# Designing a nanobody against ClpS

The target is ClpS from Mycoplana, an adapter that delivers proteins to the ATP-dependent Clp protease.

Target sequence: MSNKDTAVSPKAAAKLQRPRLYKVILINDDYTPREFVILVLRAVFRMSEDAGYRVMMTAHKMGTCVVVVCARDIAETKATEAVDLAKEAGFPLLFTTEPEG

The site is mostly helical. It combines a hydrophobic patch, including Phe36, Leu39, Val40 and Ala43, with charged residues such as Glu35, Arg42 and Glu88.

The binder is a 120-residue nanobody that meets this site with three loops, CDR1, CDR2 and CDR3. Numbering is sequential along each chain, not by an antibody scheme.

Starting design: DVQLVESGGGLVQPGGSLRLSCAASGDISLIYEMGWYRQAPGKQRELVATINLDGNTTYADSVKGRFTISRDNAKNTVYLQMNSLRPEDTAVYYCNAKGLTTRRGVVDYWGQGTLVTVSS

Predicted starting complex, target first:
């Protein structure tokens, strides 16, 4: 039953915008050791070892795997952290970001 | 932090053998590579052998065919089997571990070293 009978100050109309979510995507390569990929997934994306294994194996089999979907700033930060850690360790492991949808 | 403790060094005759051990303890969950380096007096520290989490190994050319690195995951221990030892293998041998951190990137951890002397 809606409110109907009393003068009410209107709330300002909310500008409702949902932030666009972004995927972080692991790209398979032939040079990065499999267990190192899992360590990066655990260190940067806080995955369990089992979840990291499944993501690594999906990327190995399919060429890529979505790691996480989150806000743009977080996705870009974590992808950059992961790429930078791998580069410092001497591996070409790549994570990219793209909009979901 | 990671702590590395070497053992197994000593005096050995040319042609002899030694087995070095390195036990790792502490926050070892993000270690992705372990290995052995050596430093002879007046020389730069040089790589001897590495082993990664997948079990893949690398060796310096000077030790290939004579030295074998291996790992016991249950004990978090890495070994260096040194066969056919030569006087030029005389050095302090250091265990190394490489780990991931998000604050400092890749970090190297080092043991205190164990002396190997190959002499008549």
């Amino acid at each position: 039953m809606s409110n109907k009978d009393t003068a009410v100050s209107p709330k300002a109309a909310a500008k409702l915008q949902r932030p666009r979510l972004y995927k972080v995507i692991l790209i398979n390569d032939d040079y990065t050791p499999r267990e190192f990929v899992i360590l990066v997934l655990r260190a940067v994306f806080r995955m369990s070892e089992d979840a990291g294994y499944r993501v690594m194996m999906t990327a190995h089999k399919m060429g890529t795997c979505v790691v996480v979907v989150c806000a743009r700033d977080i996705a870009e930060t974590k992808a950059t952290e992961a790429v930078d850690l791998a580069k410092e360790a001497g591996f070409p492991l790549l994570f990219t970001t793209e909009p979901e949808g | 932090d990671v702590q590395l403790v070497e053992s197994g060094g000593g005096l050995v005759q040319p042609g002899g053998s030694l087995r070095l051990s390195c036990a790792a303890s502490g926050d070892i969950s993000l270690i992705y590579e372990m290995g052995w380096y050596r430093q002879a007096p007046g020389k730069q520290r040089e790589l001897v052998a590495t082993i990664n989490l997948d079990g893949n190994t690398t060796y310096a050319d000077s030790v290939k065919g004579r030295f074998t690195i291996s790992r016991d995951n249950a004990k978090n221990t890495v070994y260096l089997q040194m066969n056919s030892l030569r006087p030029e293998d005389t050095a302090v041998y250091y265990c190394n571990a490489k780990g991931l951190t998000t604050r400092r990137g890749v970090v190297d951890y080092w043991g205190q070293g164990t002396l190997v002397t190959v002499s008549s």

All structures and binding changes here are computed, not measured in a laboratory. Each round makes replacements in the template, the best design so far, and is compared with it.

## Around the target's Arg42, Ala43 and Phe36

Round 1. Is serine 29 to valine predicted to be tolerated without loss of affinity?

Prediction: No, affinity falls. The backbone of CDR1's Ser29 hydrogen-bonds to the target's Arg42. With valine, the model cannot place the binder reliably. A branched side chain may disturb the loop shape behind that bond.

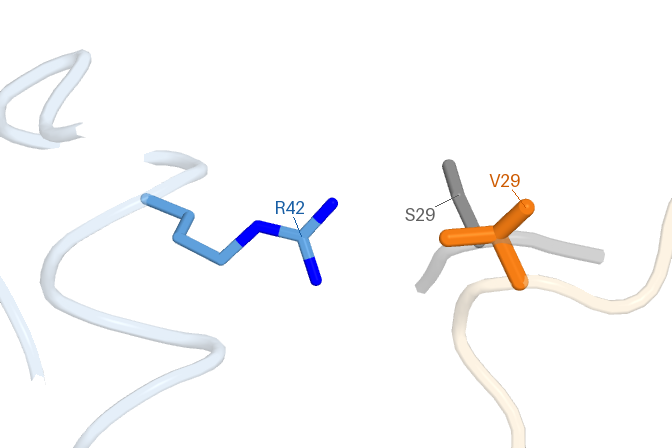
Serine 29 to valine near Arg42, with the old side chain gray, the new one orange and target residues blue. These views use one predicted model apiece and draw its polar contacts as dashes; a bond that most other predictions lack is treated as absent in the text.

Round 2. Is threonine 102 to alanine likely to harm binding?

Prediction: Yes, it is likely harmful. Thr102, in CDR3, only grazes the target's Ala43, and the variant has no dependable docked position. So light a contact does not explain the loss.

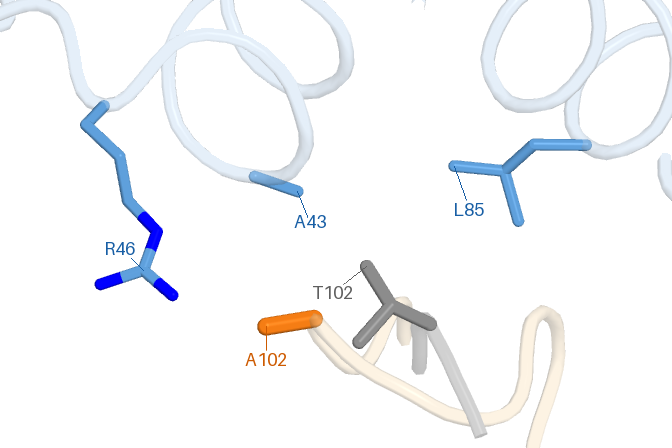
Threonine 102 to alanine, with the target's Ala43, Arg46 and Leu85.

Round 3. Would threonine 102 to tyrosine be expected to hurt the binder's grip?

Prediction: Yes, it should weaken binding. Again the binder's placement is uncertain. An aromatic ring may be too bulky beside the target's Ala43, although size cannot account for the alanine result.

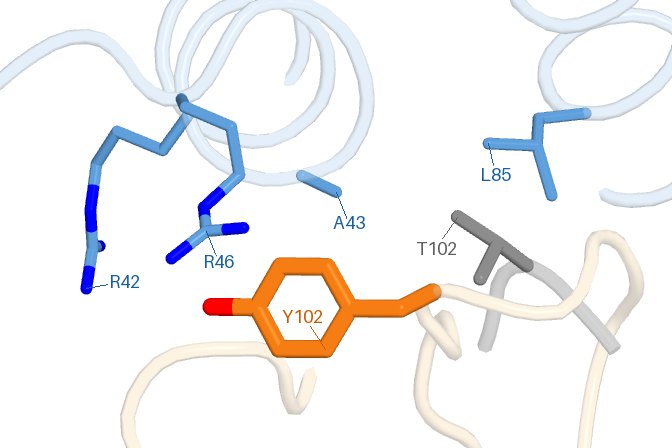
Threonine 102 to tyrosine, with the target's Arg42, Ala43, Arg46 and Leu85.

Round 4. Is tyrosine 32 to proline bad news for predicted binding?

Prediction: Yes, very bad news. CDR1's Tyr32 rests against the target's Phe36 and Ala89, whereas the variant yields no trustworthy complex. Proline removes the aromatic ring and constrains the backbone, and either could matter. The starting design remains the template.

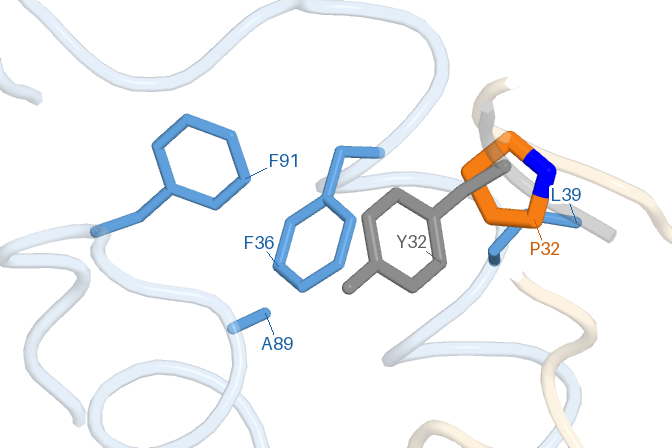
Tyrosine 32 to proline, laid onto the template's pose, with the target's Phe36, Leu39, Ala89 and Phe91.

## CDR2 and the neighboring loops

Round 5. Is leucine 53 to valine predicted to preserve affinity?

Prediction: Yes, and affinity even improves greatly. Both side chains lie against the target's Glu35 and Leu39, but with valine the binder's Asp54 is no longer close to the like charge of Glu35. The shorter residue may let CDR2 settle with less repulsion. Val53 joins the template.

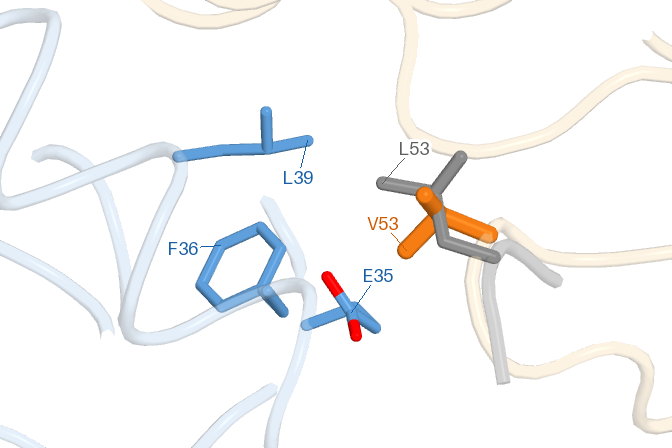
Leucine 53 to valine, with the target's Glu35, Phe36 and Leu39.

Round 6. Are valine 53 to leucine and asparagine 56 to serine likely to harm binding?

Prediction: Yes, likely very harmful. Leucine still meets the target's Glu35 and Leu39, but the binder's Asp54 loses its packing against the target's Pro33. Neither residue at position 56 makes a steady contact. Given round 5, the return of leucine is the probable cause.

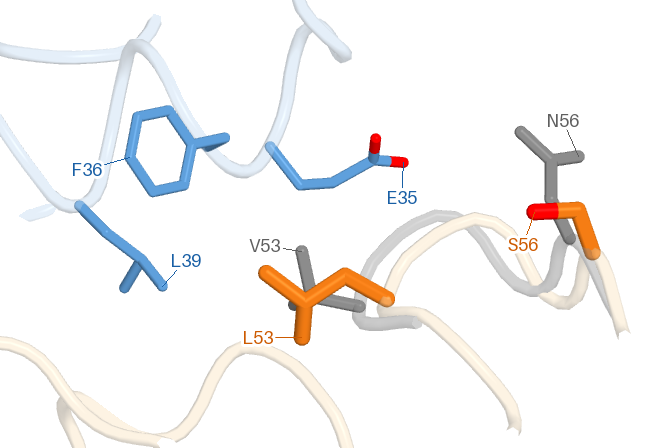
Valine 53 to leucine and asparagine 56 to serine, with the target's Glu35, Phe36 and Leu39.

Round 7. Would valine 53 to threonine with glycine 105 to asparagine be expected to loosen the grip?

Prediction: Yes, considerably, and no convincing complex emerges. Threonine puts a hydroxyl where valine meets the target's nonpolar Leu39. Asparagine adds bulk where CDR3's Gly105 skims the target's Leu85 and Glu88. Either could be responsible.

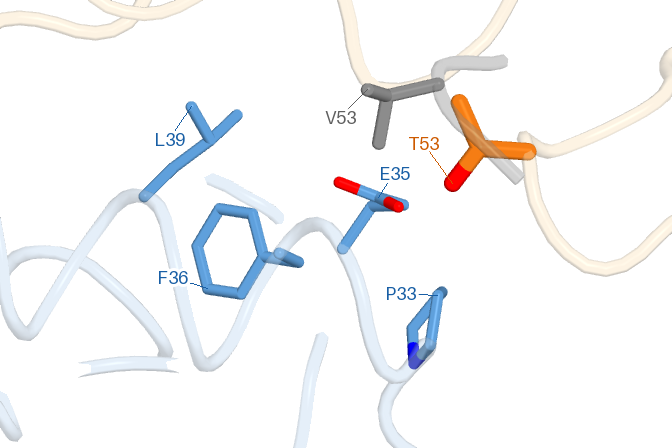
Valine 53 to threonine, with the target's Pro33, Glu35, Phe36 and Leu39.

Round 8. Are serine 29 to aspartate and arginine 104 to serine bad news for predicted binding?

Prediction: Yes, very bad news. Aspartate might seem a natural partner for the target's Arg42, but Ser29 bonds to it through the backbone. The other replacement removes a positive charge that brushes the target's Glu88. With the docking uncertain, the two effects cannot be separated.

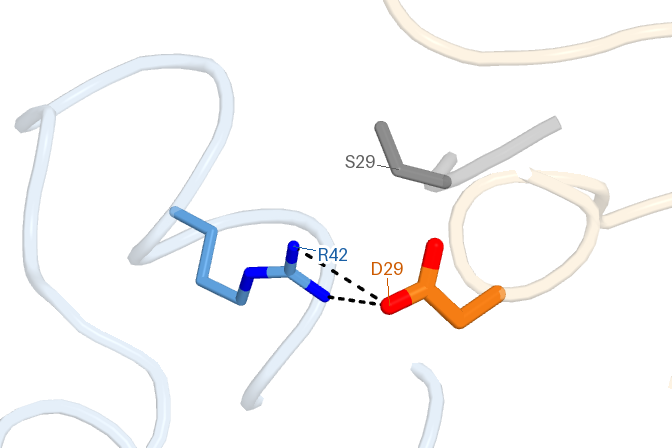
Serine 29 to aspartate beside the target's Arg42.

Round 9. Are aspartate 54 to histidine and glycine 105 to asparagine predicted to be tolerated?

Prediction: No, much affinity is lost. Asp54 nestles against the target's Pro33 and Glu35 and hydrogen-bonds to the backbone of Arg34 and Glu35. Histidine may fit this spot poorly, but the variant has no reliable pose, and Asn105 could also contribute.

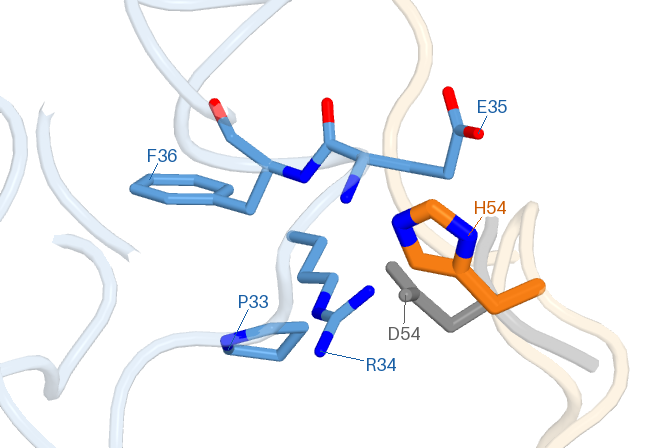
Aspartate 54 to histidine, laid onto the template's pose, with the target's Pro33, Arg34, Glu35 and Phe36.

Round 10. Are valine 53 to isoleucine and threonine 102 to glycine likely to harm binding?

Prediction: Yes, likely severely, and the model finds no settled arrangement. Isoleucine may crowd the target's Glu35 and Leu39, while glycine may loosen CDR3 where Thr102 grazes the target's Ala43 and Val44. Neither is tested alone, and the template still differs from the start only by Val53.

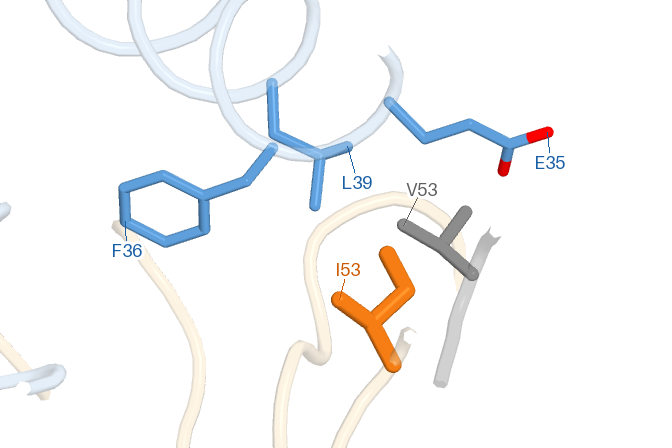
Valine 53 to isoleucine, with the target's Glu35, Phe36 and Leu39.

Round 11. Would asparagine 52 to arginine be expected to hurt the grip?

Prediction: No, it should improve it greatly. Asn52 hardly reaches the target's Pro33, whereas arginine extends to lie against the target's Phe91. Its long chain and flat, positive tip suit an aromatic ring, which plausibly explains the gain. Arg52 joins the template.

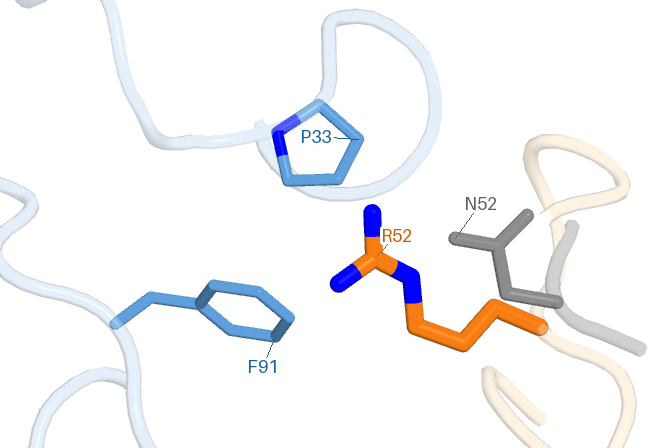
Asparagine 52 to arginine, with the target's Pro33 and Phe91.

## CDR3 and the rest of the hydrophobic surface

Round 12. On this template, is threonine 102 to alanine bad news for predicted binding?

Prediction: No, it is neither good nor bad. Thr102 now sits against the target's Val44, while alanine only brushes the target's Ala43 and Glu81. The replacement that hurts in round 2 is neutral here, perhaps because the revised CDR2 holds the binder in place. The template keeps threonine.

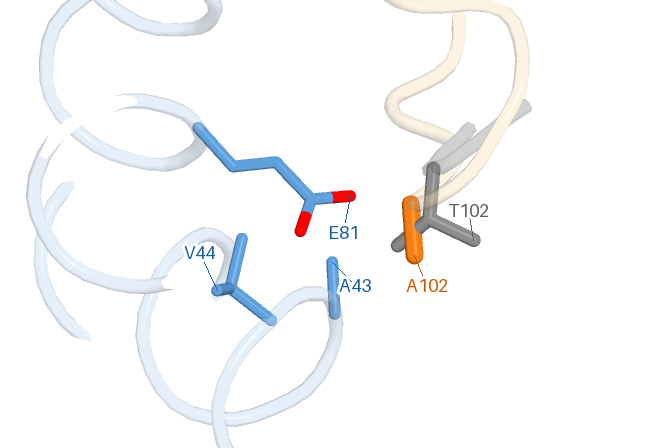
Threonine 102 to alanine, with the target's Ala43, Val44 and Glu81.

Round 13. Are serine 29 to glycine and leucine 100 to isoleucine predicted to preserve affinity?

Prediction: No, affinity drops sharply. Gly29 keeps the backbone bond to the target's Arg42. CDR3's Leu100 contacts the target's Phe36, Leu39, Val40 and Leu85, but isoleucine misses Val40. The binder's Leu30 and Val53 also lose the target's Ala43 and Leu39, respectively, and its Val106 loses a backbone hydrogen bond to Glu88. The whole interface seems to shift.

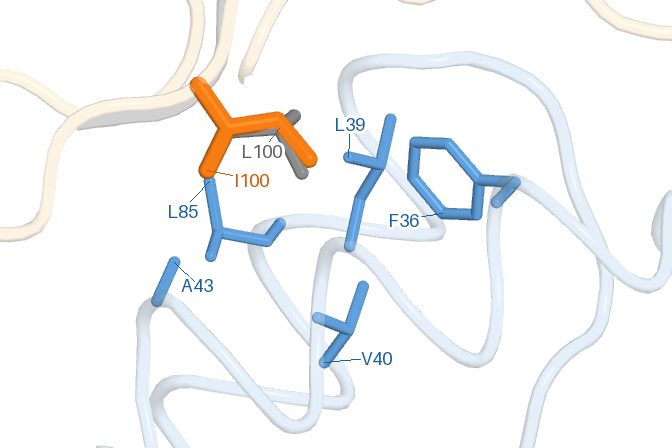
Leucine 100 to isoleucine, with the target's Phe36, Leu39, Val40, Ala43 and Leu85.

Round 14. Are leucine 100 to isoleucine and glycine 105 to serine likely to harm binding?

Prediction: Yes, likely very harmful. Ser105, like glycine, only skims the target's Leu85 and Glu88, and Ile100 again misses Val40. The binder's Leu30 loses Leu39 and Ala43, and its Val53 loses Leu39. New contacts from the binder's Ser29 to Arg42 and Arg52 to Pro33 do not appear to compensate. The repeated pattern suggests that isoleucine's earlier branching fits poorly, though it is never tested alone.

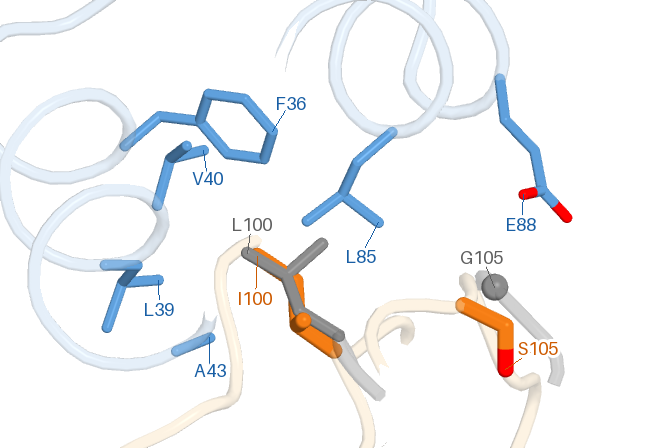
Leucine 100 to isoleucine and glycine 105 to serine, with the target's Phe36, Leu39, Val40, Ala43, Leu85 and Glu88.

Round 15. Would arginine 52 to glutamate be expected to loosen the grip?

Prediction: Yes, markedly. Arginine's packing against the target's Phe91 gives way to glancing contacts with Pro33 and Phe91, and the binder's Leu100 loses the target's Leu85. As with asparagine, a shorter side chain lacking positive charge seems a poor partner for the ring.

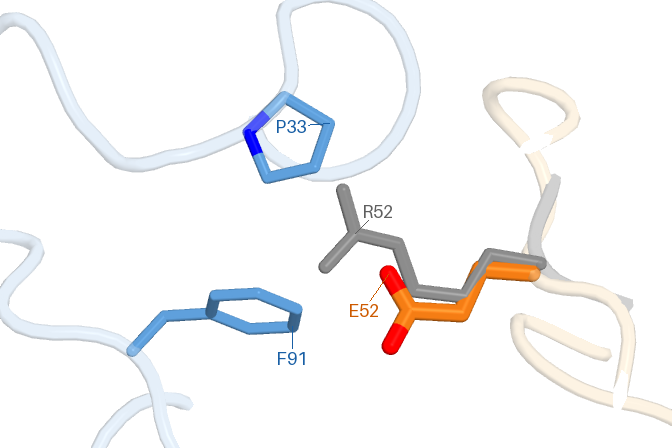
Arginine 52 to glutamate, with the target's Pro33 and Phe91.

Round 16. Are threonine 101 to serine and threonine 102 to alanine bad news for predicted binding?

Prediction: No, they are good news. Position 101 still only brushes the target's Leu85, and Ala102 lies against the target's Val44 as threonine does. Since alanine alone is neutral in round 12, the gain seems to need Ser101, by itself or in combination. The contacts give no clear reason, though smaller side chains may let CDR3 settle better. Both replacements join the template.

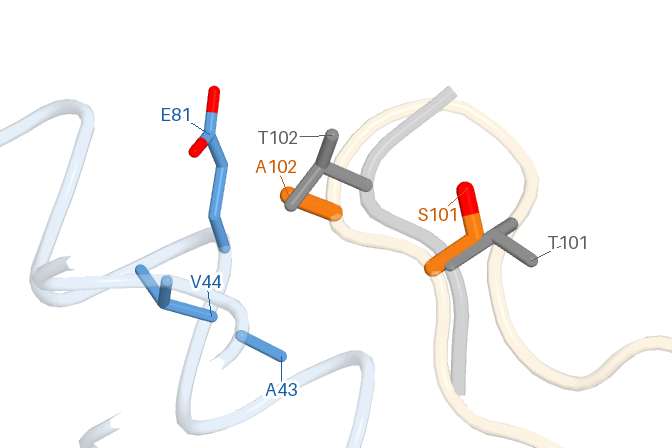
Threonine 101 to serine and threonine 102 to alanine, with the target's Ala43, Val44 and Glu81.

## Around the target's Phe36 and Pro33

Round 17. Is tyrosine 32 to isoleucine predicted to be tolerated?

Prediction: No, much affinity is lost. Tyrosine spans the target's Phe36 and Ala89, but isoleucine reaches only Phe36, and the binder's Leu30 loses the target's Leu39. Hydrophobicity without the ring's reach seems insufficient.

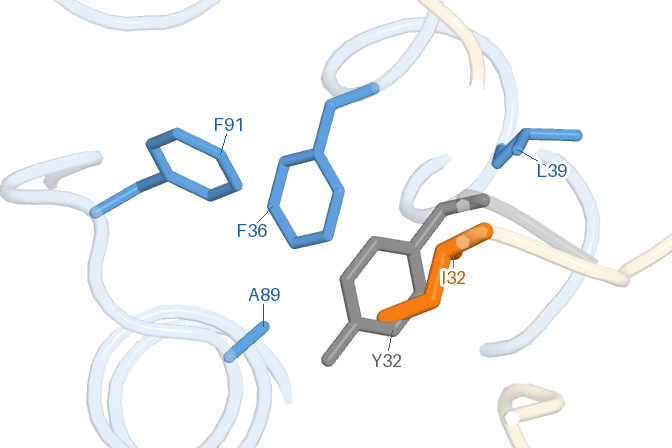
Tyrosine 32 to isoleucine, with the target's Phe36, Leu39, Ala89 and Phe91.

Round 18. Is tyrosine 32 to tryptophan likely to harm binding?

Prediction: Yes, it is likely harmful, though less so than isoleucine. Tryptophan keeps the target's Phe36 and trades Ala89 for Pro33 and Phe91. Meanwhile the binder's Arg52 loses Phe91, its Leu30 and Val53 lose Leu39, and its Asp54 again approaches the target's negative Glu35. The larger ring appears to displace its neighbors.

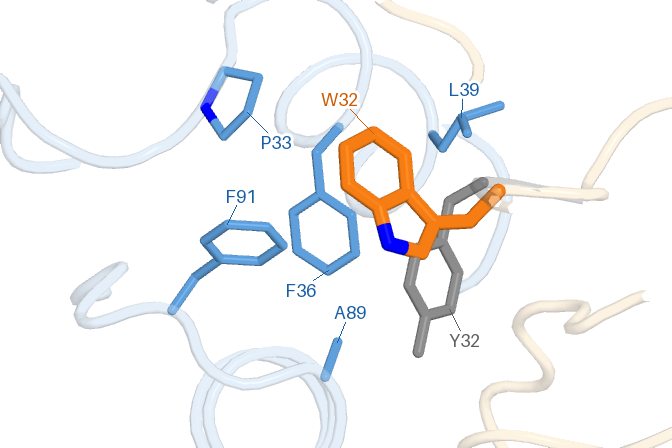
Tyrosine 32 to tryptophan, with the target's Pro33, Phe36, Leu39, Ala89 and Phe91.

Round 19. Would aspartate 54 to isoleucine be expected to hurt the grip?

Prediction: Yes, it should weaken binding greatly. Asp54 rests against the target's Pro33, and with isoleucine the binder cannot be placed with confidence. A branched, nonpolar residue may suit this partly polar edge poorly or distort CDR2. The template keeps aspartate.

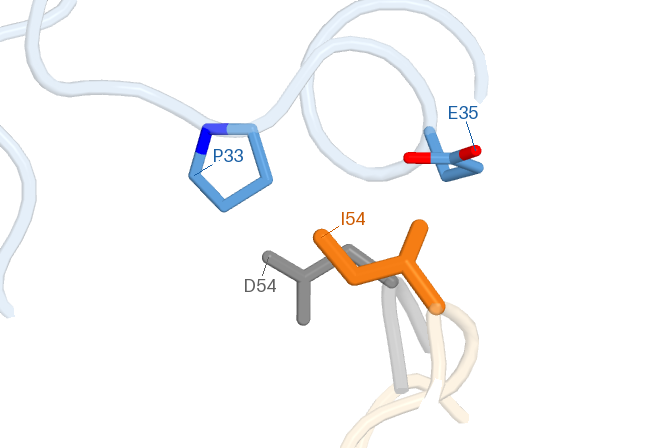
Aspartate 54 to isoleucine, with the target's Pro33 and Glu35.

## What this target wants from a binder

The best design is the template from round 16, carrying Arg52, Val53, Ser101 and Ala102. Its modelled interface is confident, and it is predicted to bind far better than the starting design.

Final design: DVQLVESGGGLVQPGGSLRLSCAASGDISLIYEMGWYRQAPGKQRELVATIRVDGNTTYADSVKGRFTISRDNAKNTVYLQMNSLRPEDTAVYYCNAKGLSARRGVVDYWGQGTLVTVSS

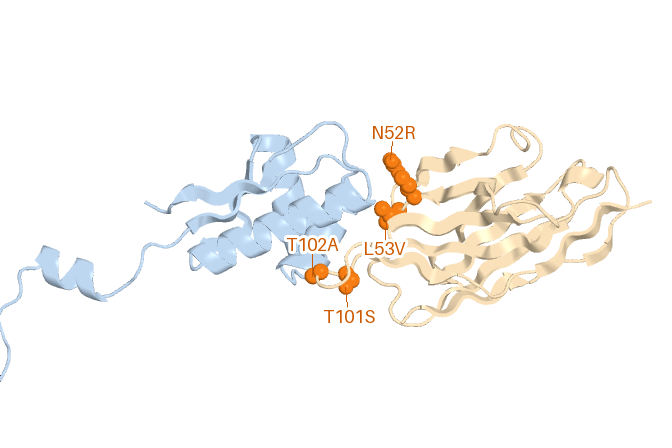
The final complex, with the target pale blue, the binder pale orange and side chains that differ from the start as orange spheres.

The predictions favor a closely fitted hydrophobic center. The binder's Leu100 covers the target's Phe36, Leu39, Val40 and Leu85, its Tyr32 spans Phe36 and Ala89, and its Leu30 covers Leu39 and Ala43. Backbone hydrogen bonds from the binder's Ser29 to Arg42 and Val106 to Glu88 secure the edges.

In CDR2, they favor a long, positive arginine at 52 against the target's Phe91, a compact, nonpolar valine at 53 against Glu35 and Leu39, and aspartate at 54 beside Pro33, clear of Glu35's charge. In CDR3, they favor the small pair Ser101 and Ala102, the latter against the target's Val44.

They disfavor valine at binder position 29, proline, isoleucine or tryptophan at 32, glutamate at 52, leucine at 53, isoleucine at 54 and tyrosine at 102. Isoleucine at 100 and replacements of Gly105 also look risky, though they are tested only alongside other changes.